The surface this nanobody covers is mostly one helical face of a DUF4398 domain-containing protein from Nitrosococcus. A phenylalanine lies at its center, surrounded by small side chains and several glutamates, so the face offers both a nonpolar patch and partners for hydrogen bonds and salt bridges.

Target sequence: MLLPQTSSIKLLGILVATTGLGGLSSCASIPPPRGEVAEATFAVSEAQEAEASQYAPAELRSARKKLKAAESAMAEEDYEKARRLAEQALVDAQLAEAKAQAEIQRQGVEELRKSIEILRRELNKRSGSS

Starting nanobody: QVQLVESGGGLVQAGGSLRLSCAASGSTDNIKIMGWYRQAPGKQRELVAAIDDSDGTFYGDFVKGRFTISRGNAKNTVYLQMNSLSVEDTAVYYCAAYVELGLLTGKSYWGQGTQVTVSS

Backbone model:
């Protein structure tokens, strides 16, 4: 029988506190948000690869700031804060990537429109009659 | 500068298993996170599993205990054991690595992807 999803009870199930790891290590009831930080880390890197530093700089800067703050919160073992900041960094990075991709596409469409207009003028000249 | 090479993908029947491998080469000393993403047609790429340099692991919720990430004897190789596969697992699987370059900087590297196709 499949147990409840880990995301809904993982913090409660045995595990949450499981680090206690046989006893106790830090008495943390909230595990370190390693996955959330990893996901945000990759997302910020991907936004940079999508040229968000050029096409969505405010969003990329916000994502980087939040990721850095999440890493600092991890070092302070403030895991609830680290999780929130990592999740926010992920959202901001995804927005930055999406805005950069949209702007690149908009520029491509505009360049195509200009090319079509040039061709239309050339065709009018060649068939031009006056 | 890191190159990632995936292997182990292929066609498998539902309920079956596959083991993916990813070998990193190049400047691998500062790899902090390695992992797997997947992307199915028409869907966004999603994190499947990751392992950090302290062997802490993370899995996406859809994995539900069916997949296991592990590191090989050489710390620059990771594996993804995929059991109880279903048609919904059909995707291109990408190995990813995050390298810390120092001084507030880091960079992600991606493999070419390996196709996993699960037939019903």
């Amino acid at each position: 029988m499949l147990l409840p999803q880990t995301s809904s009870i993982k913090l409660l199930g045995i595990l949450v506190a499981t680090t206690g790891l046989g006893g106790l290590s830090s008495c943390a009831s909230i595990p370190p948000p390693r996955g959330e930080v990893a996901e945000a880390t990759f997302a910020v890197s991907e936004a940079q690869e999508a040229e968000a530093s050029q096409y969505a700089p405010a969003e990329l800067r916000s994502a980087r700031k939040k990721l850095k703050a999440a890493e600092s919160a991890m070092a302070e073992e403030d895991y609830e804060k680290a999780r929130r900041l990592a999740e926010q960094a992920l959202v901001d990075a995804q927005l930055a990537e999406a805005k950069a991709q949209a702007e690149i596409q908009r520029q491509g469409v505009e360049e195509l429109r200009k090319s079509i207009e040039i061709l239309r003028r050339e065709l009018n000249k060649r068939s031009g009659s006056s | 500068q890191v190159q990632l090479v995936e292997s182990g993908g292929g066609l498998v029947q539902a309920g079956g298993s596959l083991r993916l491998s990813c070998a990193a080469s190049g400047s691998t000393d500062n790899i902090k996170i390695m992992g797997w993403y997947r992307q199915a047609p028409g869907k966004q790429r999603e994190l499947v599993a990751a392992i950090d340099d302290s062997d802490g692991t993370f899995y996406g919720d859809f994995v539900k205990g069916r997949f296991t990430i592990s590191r090989g004897n050489a710390k620059n190789t990771v594996y993804l054991q995929m059991n109880s596969l279903s048609v919904e697992d059909t995707a291109v699987y990408y190995c990813a690595a995050y390298v810390e370059l120092g001084l507030l900087t880091g960079k992600s590297y991606w493999g070419q992807g390996t196709q996993v196709t699960v037939s019903s």

All structures and outcomes here are computed, so statements about binding describe the quality of a predicted interface and have not been tested in an experiment. Residues are numbered sequentially along each chain, without an antibody numbering scheme.

In the starting design, binder residues I33, Y37, A96, Y98 and S108 gather around target F42. Binder R45 and W110 engage target E46, and binder K107 pairs with target E49. Toward the other end of the helix, binder D52 forms a salt bridge with target R34, and binder L47 rests on target E39.

The first mutant carries F58->Q in CDR2 and is predicted to bind much worse than the starting design. The binder's phenylalanine lies against target G35, where the absence of a side chain leaves the helix backbone exposed. With glutamine, the nanobody cannot be placed reliably on the target, so there are no new contacts from which to read a cause.

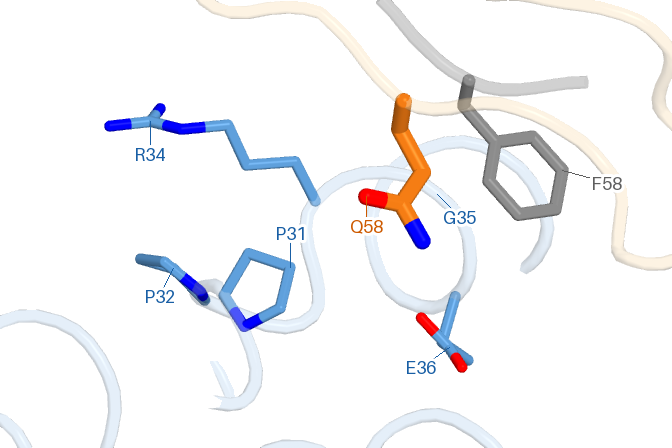
F58->Q near target R34, G35 and E36, with the old side chain in gray, the new one in orange and target residues in blue. In every panel, a dashed line is a polar contact in that particular model; the discussion ignores those that don't recur across predictions.

With I33->L in CDR1, computed binding stays about level. Isoleucine touches target A38 and F42, and leucine keeps both while also reaching T41. The two aliphatic side chains are the same size and appear to cover this patch about equally well. The starting design is retained.

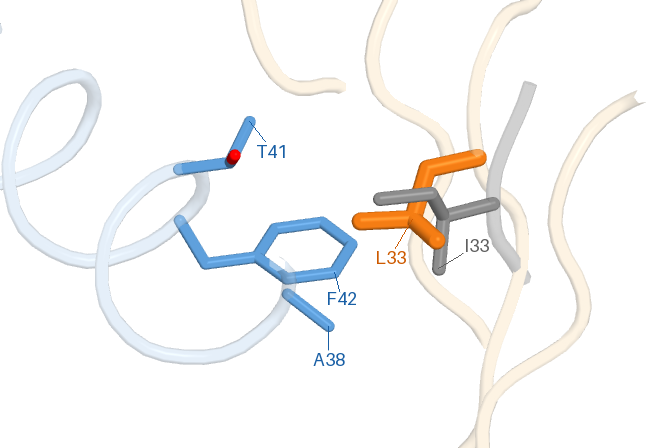
I33->L beside target A38, T41 and F42.

The next mutant combines I33->V, F58->Y, Y98->W and L104->V, and predicted affinity decreases sharply. All four original residues make packing contacts: I33 with target A38 and F42, F58 with G35, Y98 with T41 and F42, and L104 with K68. The mutant has no dependable bound arrangement. Resizing so many side chains may spoil the fit, but the loss cannot be assigned to any one of them.

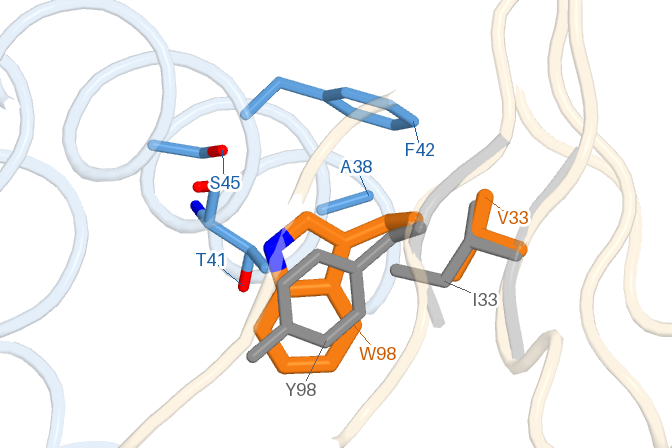
Y98->W and I33->V, laid onto the earlier design's pose, with target A38, T41, F42 and S45.

K107->R in CDR3 leaves predicted affinity essentially unchanged. Arginine forms a salt bridge with target E49 just as lysine does, which suggests that either positive side chain will serve. Lysine stays.

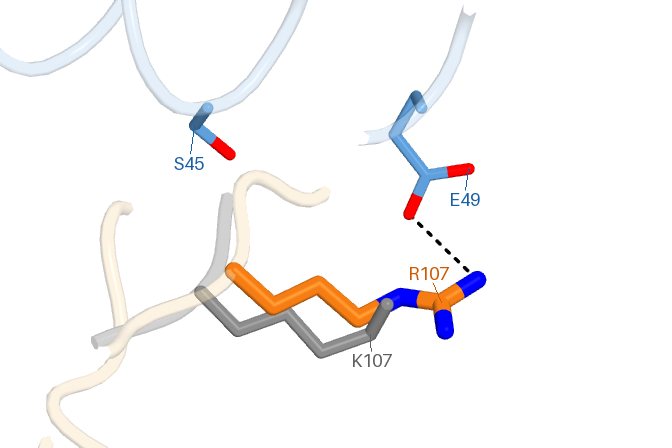
K107->R with target S45 and E49.

One position along, S108->N is predicted to strengthen binding. The binder's serine sits against target F42 and hydrogen bonds with target S45. Asparagine preserves these contacts and adds hydrogen bonds to target E46 and the backbone of F42. Its longer amide side chain can both donate and accept, which probably lets it reach partners that serine cannot. This mutant becomes the best design so far.

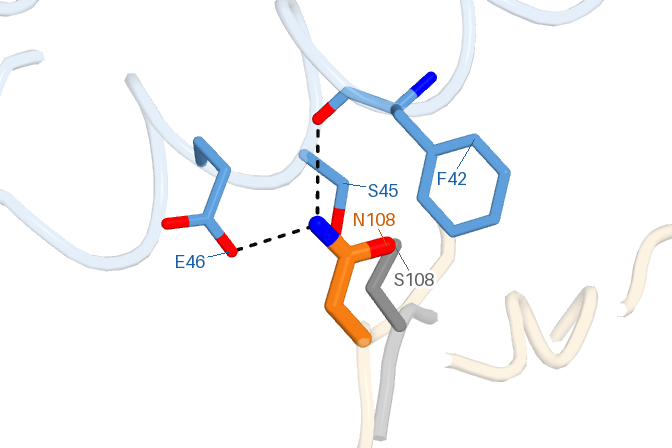
S108->N with target F42, S45 and E46.

On that background, F58->N is predicted to bind worse. Asparagine still meets target G35, as phenylalanine does. A small amide may cover the exposed backbone less well than a flat ring in this setting, though the contacts alone do not explain the decline. Binder F58 is kept.

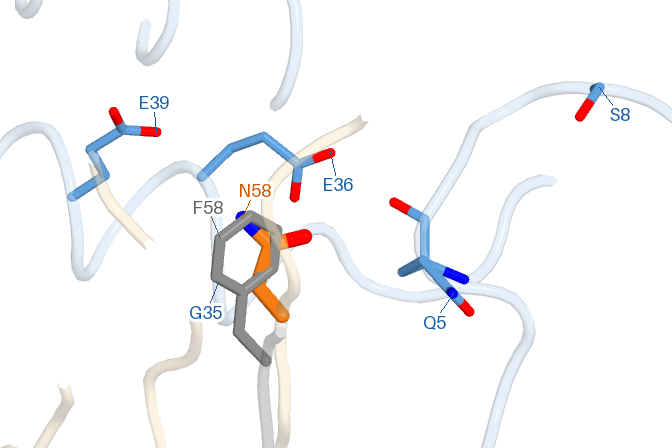
F58->N with target Q5, S8, G35, E36 and E39.

The CDR3 mutation T105->S makes no appreciable difference to computed binding. Threonine only grazes target R64, and serine has no persistent partner, so the missing methyl group seems to contribute little. The mutation is not carried forward.

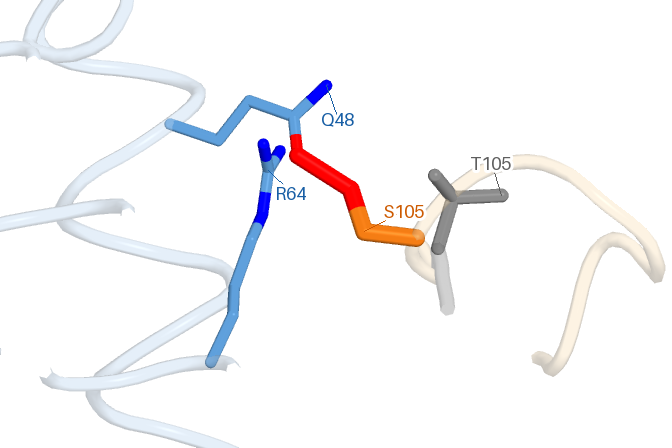
T105->S near target Q48 and R64.

Back in CDR1, I33->Y increases predicted affinity. In the best design so far, isoleucine already touches target A38, T41 and F42, and tyrosine meets the same residues. Elsewhere, binder L104 gains a contact with target L67. The benefit could come from the ring's broader surface or from a small shift in how the nanobody sits. Y33 joins N108 in the best design so far.

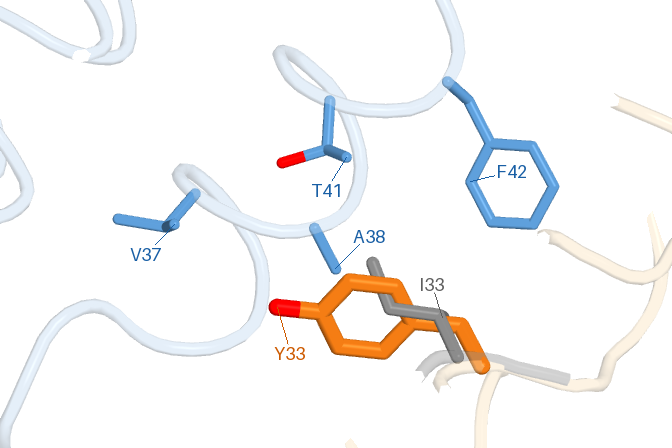
I33->Y with target V37, A38, T41 and F42.

With G106->S in CDR3, computed binding goes down steeply. Glycine makes a backbone hydrogen bond with target S45, whereas serine only brushes S45 and Q48. Binder L104 also loses its contacts with target L67 and K68. In this background the added side chain seems to displace the loop without giving it a new anchor, and the mutant is set aside.

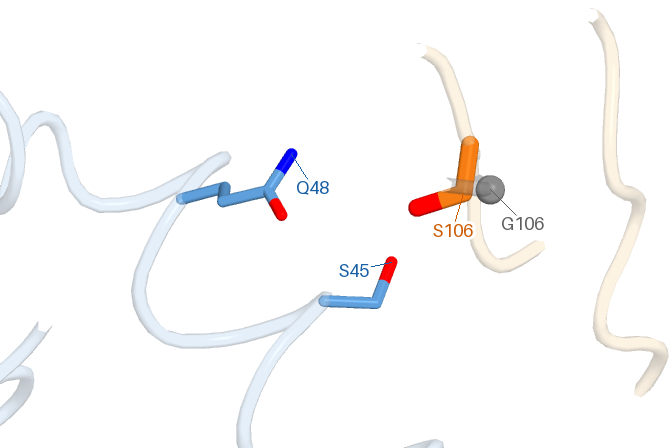
G106->S beside target S45 and Q48.

A mutant combining Y33->L, G56->T, F58->S and G106->S is predicted to bind better than the best design so far. Leucine covers target A38, T41 and F42, as tyrosine does. In CDR2, T56 leans on target R34 where glycine has no lasting contact, and S58 keeps the phenylalanine's contact with R34 while giving up G35. Binder L47 now reaches that target glycine. In CDR3, S106 replaces the backbone hydrogen bond from G106 to target S45 with a side-chain bond to S45 and a backbone bond with target Q48.

Binder L104 meanwhile leaves target L67 and K68 and makes a backbone hydrogen bond with target R64. There are possible costs, since binder N108 no longer presses against target F42 and binder D61 comes near the similarly charged target E36. No single mutation can take the credit. Still, the serine at 106 that is harmful alone is well engaged here, which suggests that the accompanying mutations let the nanobody settle differently. All four are carried forward.

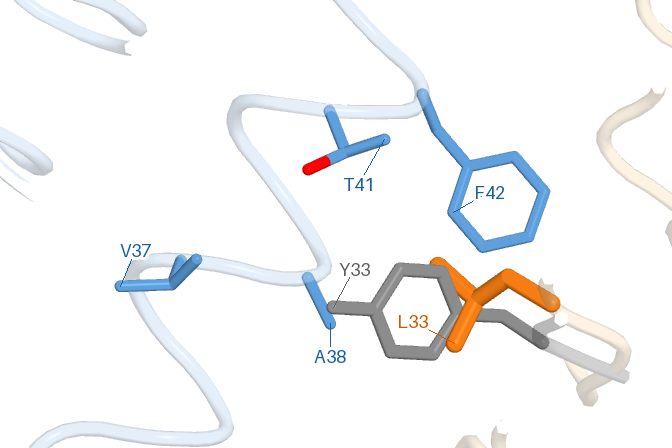
Y33->L with target V37, A38, T41 and F42.

Together, S58->G, A96->Y, S106->N and K107->Q are predicted to weaken binding greatly. The replaced residues touch target R34, F42, S45, Q48 and E49, spanning the site, and no trustworthy placement emerges for the mutant. Tyrosine may crowd target F42 where alanine fits, and glutamine lacks the charge to form a salt bridge with target E49, but neither effect is isolated.

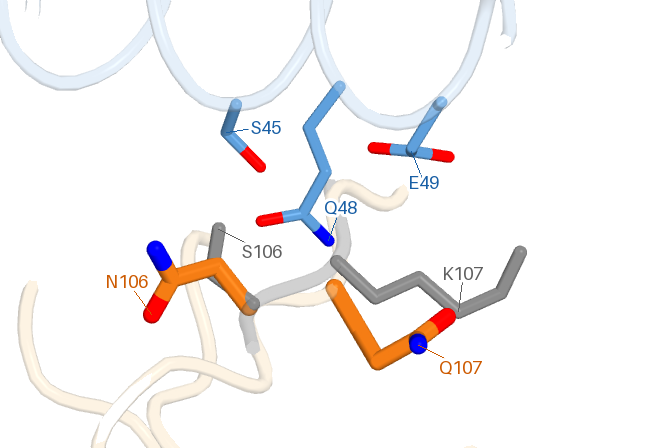
S106->N and K107->Q, laid onto the earlier design's pose, with target S45, Q48 and E49.

The L104->Y mutant is predicted to bind about as well as the best design so far. Both residues lie against target R64 and make a backbone hydrogen bond with it. That bond needs no particular side chain, and either bulky group apparently supplies the packing. Leucine remains.

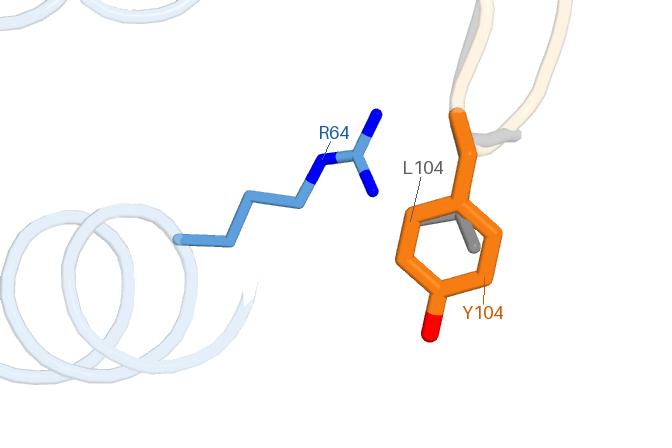
L104->Y beside target R64.

For the neighboring L103->E, predicted affinity holds steady. Neither residue makes sustained contact with the target, which is probably why even a new charge has so little effect. The mutation is not adopted.

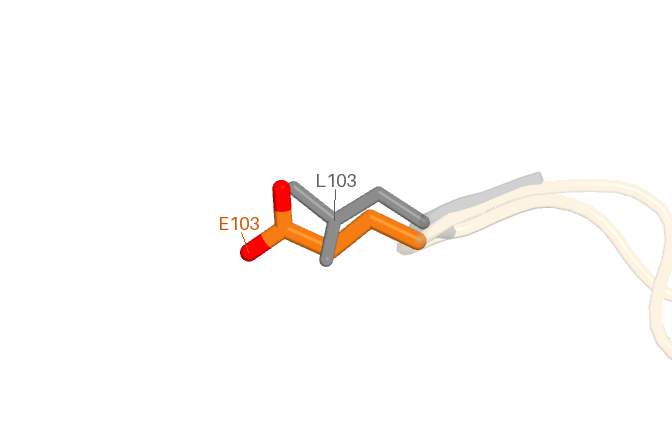
L103->E, with no target residue near enough to be drawn.

S58->D sends computed binding down by a wide margin. Serine touches target R34, while aspartate lies against both R34 and G35 and hydrogen bonds to their backbone. These added contacts do not account for the loss. One possibility is that taking a carboxylate out of water costs more than the bonds repay, particularly with target E36 and E39 in the vicinity and no salt bridge to R34.

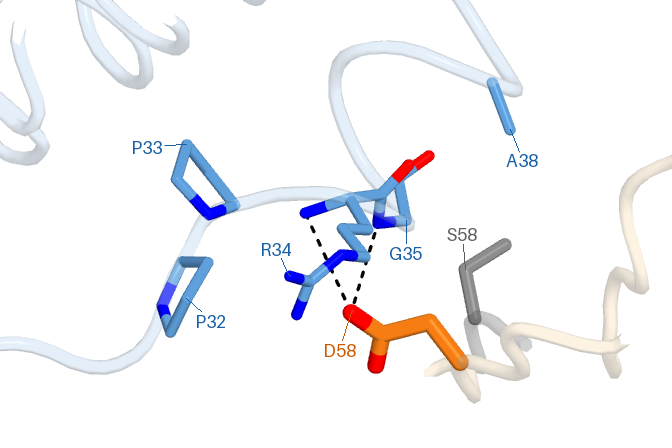
S58->D with target P32, P33, R34, G35 and A38.

In CDR3, S106->P is predicted to weaken binding. Proline has neither a hydroxyl nor a backbone NH, and the serine's hydrogen bonds with target S45 and Q48 give way to glancing contact. Binder T105 picks up target Q48, but binder L104 lets go of target R64, and binder K107 loses its salt bridge with target E49. The rigid ring probably reshapes the loop on both sides. Serine is kept.

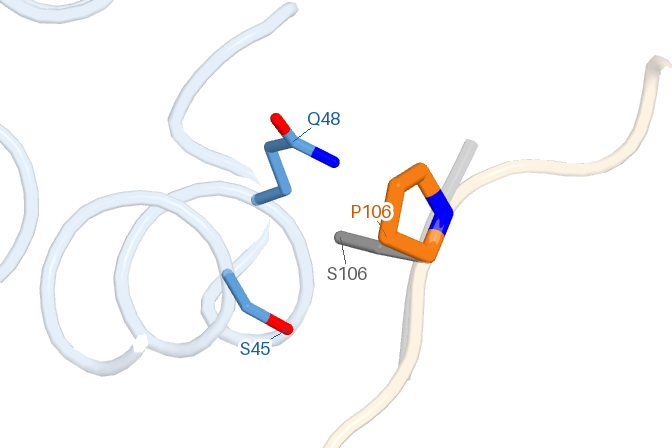
S106->P with target S45 and Q48.

After Y59->F in CDR2, computed binding is much the same. Either ring only skims target G35, so the hydroxyl appears to matter little at the interface. Tyrosine stays in place.

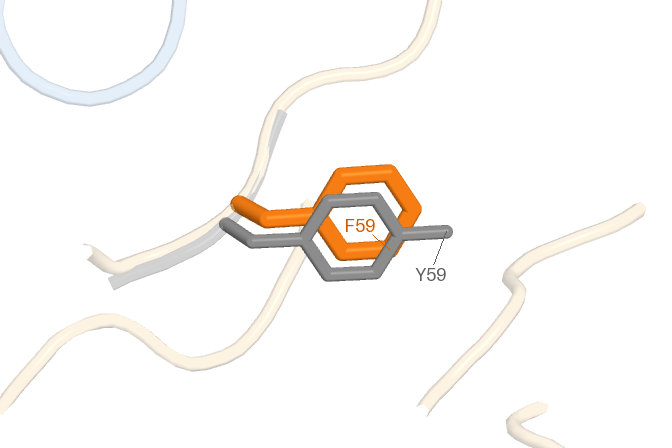
Y59->F, with no target residue within drawing distance.

With S58->H, predicted affinity decreases. Histidine retains the serine's contact with target R34, adds a hydrogen bond to its backbone and reaches target A38. As with aspartate, a richer set of contacts comes with a poorer prediction, and the cause is not evident. Binder S58 is retained.

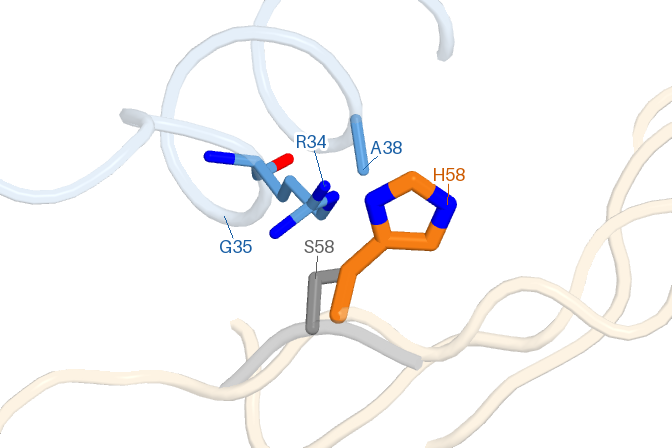
S58->H with target R34, G35 and A38.

The best design overall carries I33->L, G56->T, F58->S, G106->S and S108->N relative to the starting nanobody. It is predicted to bind far better than the start, and its interface is modelled with confidence.

Final nanobody: QVQLVESGGGLVQAGGSLRLSCAASGSTDNIKLMGWYRQAPGKQRELVAAIDDSDTTSYGDFVKGRFTISRGNAKNTVYLQMNSLSVEDTAVYYCAAYVELGLLTSKNYWGQGTQVTVSS

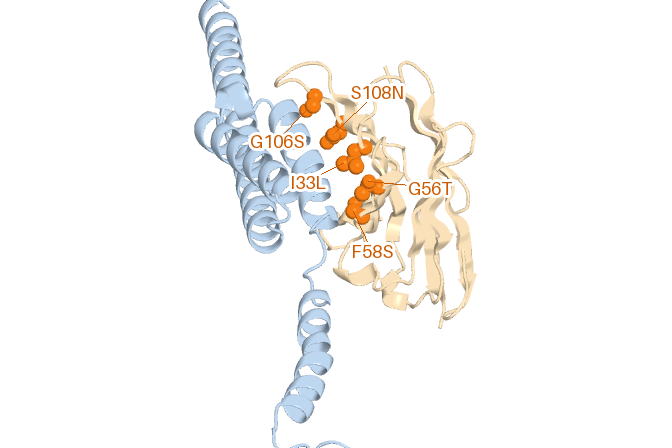
The whole final complex, with the target in pale blue, the binder in pale orange and the side chains that differ from the start as orange spheres.

The predictions favor a binder that covers target A38, T41 and F42 with nonpolar and aromatic side chains, here L33, Y37, A96 and Y98, with binder L47 extending the cover toward target G35 and E39. Position 33 has some latitude: leucine matches isoleucine, and tyrosine improves on isoleucine as a single mutation. Further along the helix, target S45, E46, Q48 and E49 call for polar partners. Asparagine at binder 108 has the clearest support, alongside hydrogen bonds from S106 and W110 and a positive charge, lysine or arginine, at 107.

At the other end, the favored design meets target R34 with small hydroxyl side chains at binder 56 and 58. These are best transferred together with L33 and S106, because their predicted benefit is seen only as a set and serine at 106 alone is strongly unfavorable. The predictions argue against glutamine, asparagine, aspartate or histidine at 58, even where contacts are added, and against proline at 106. Binder positions 59, 103, 104 and 105 tolerate the substitutions tried, with no computed gain.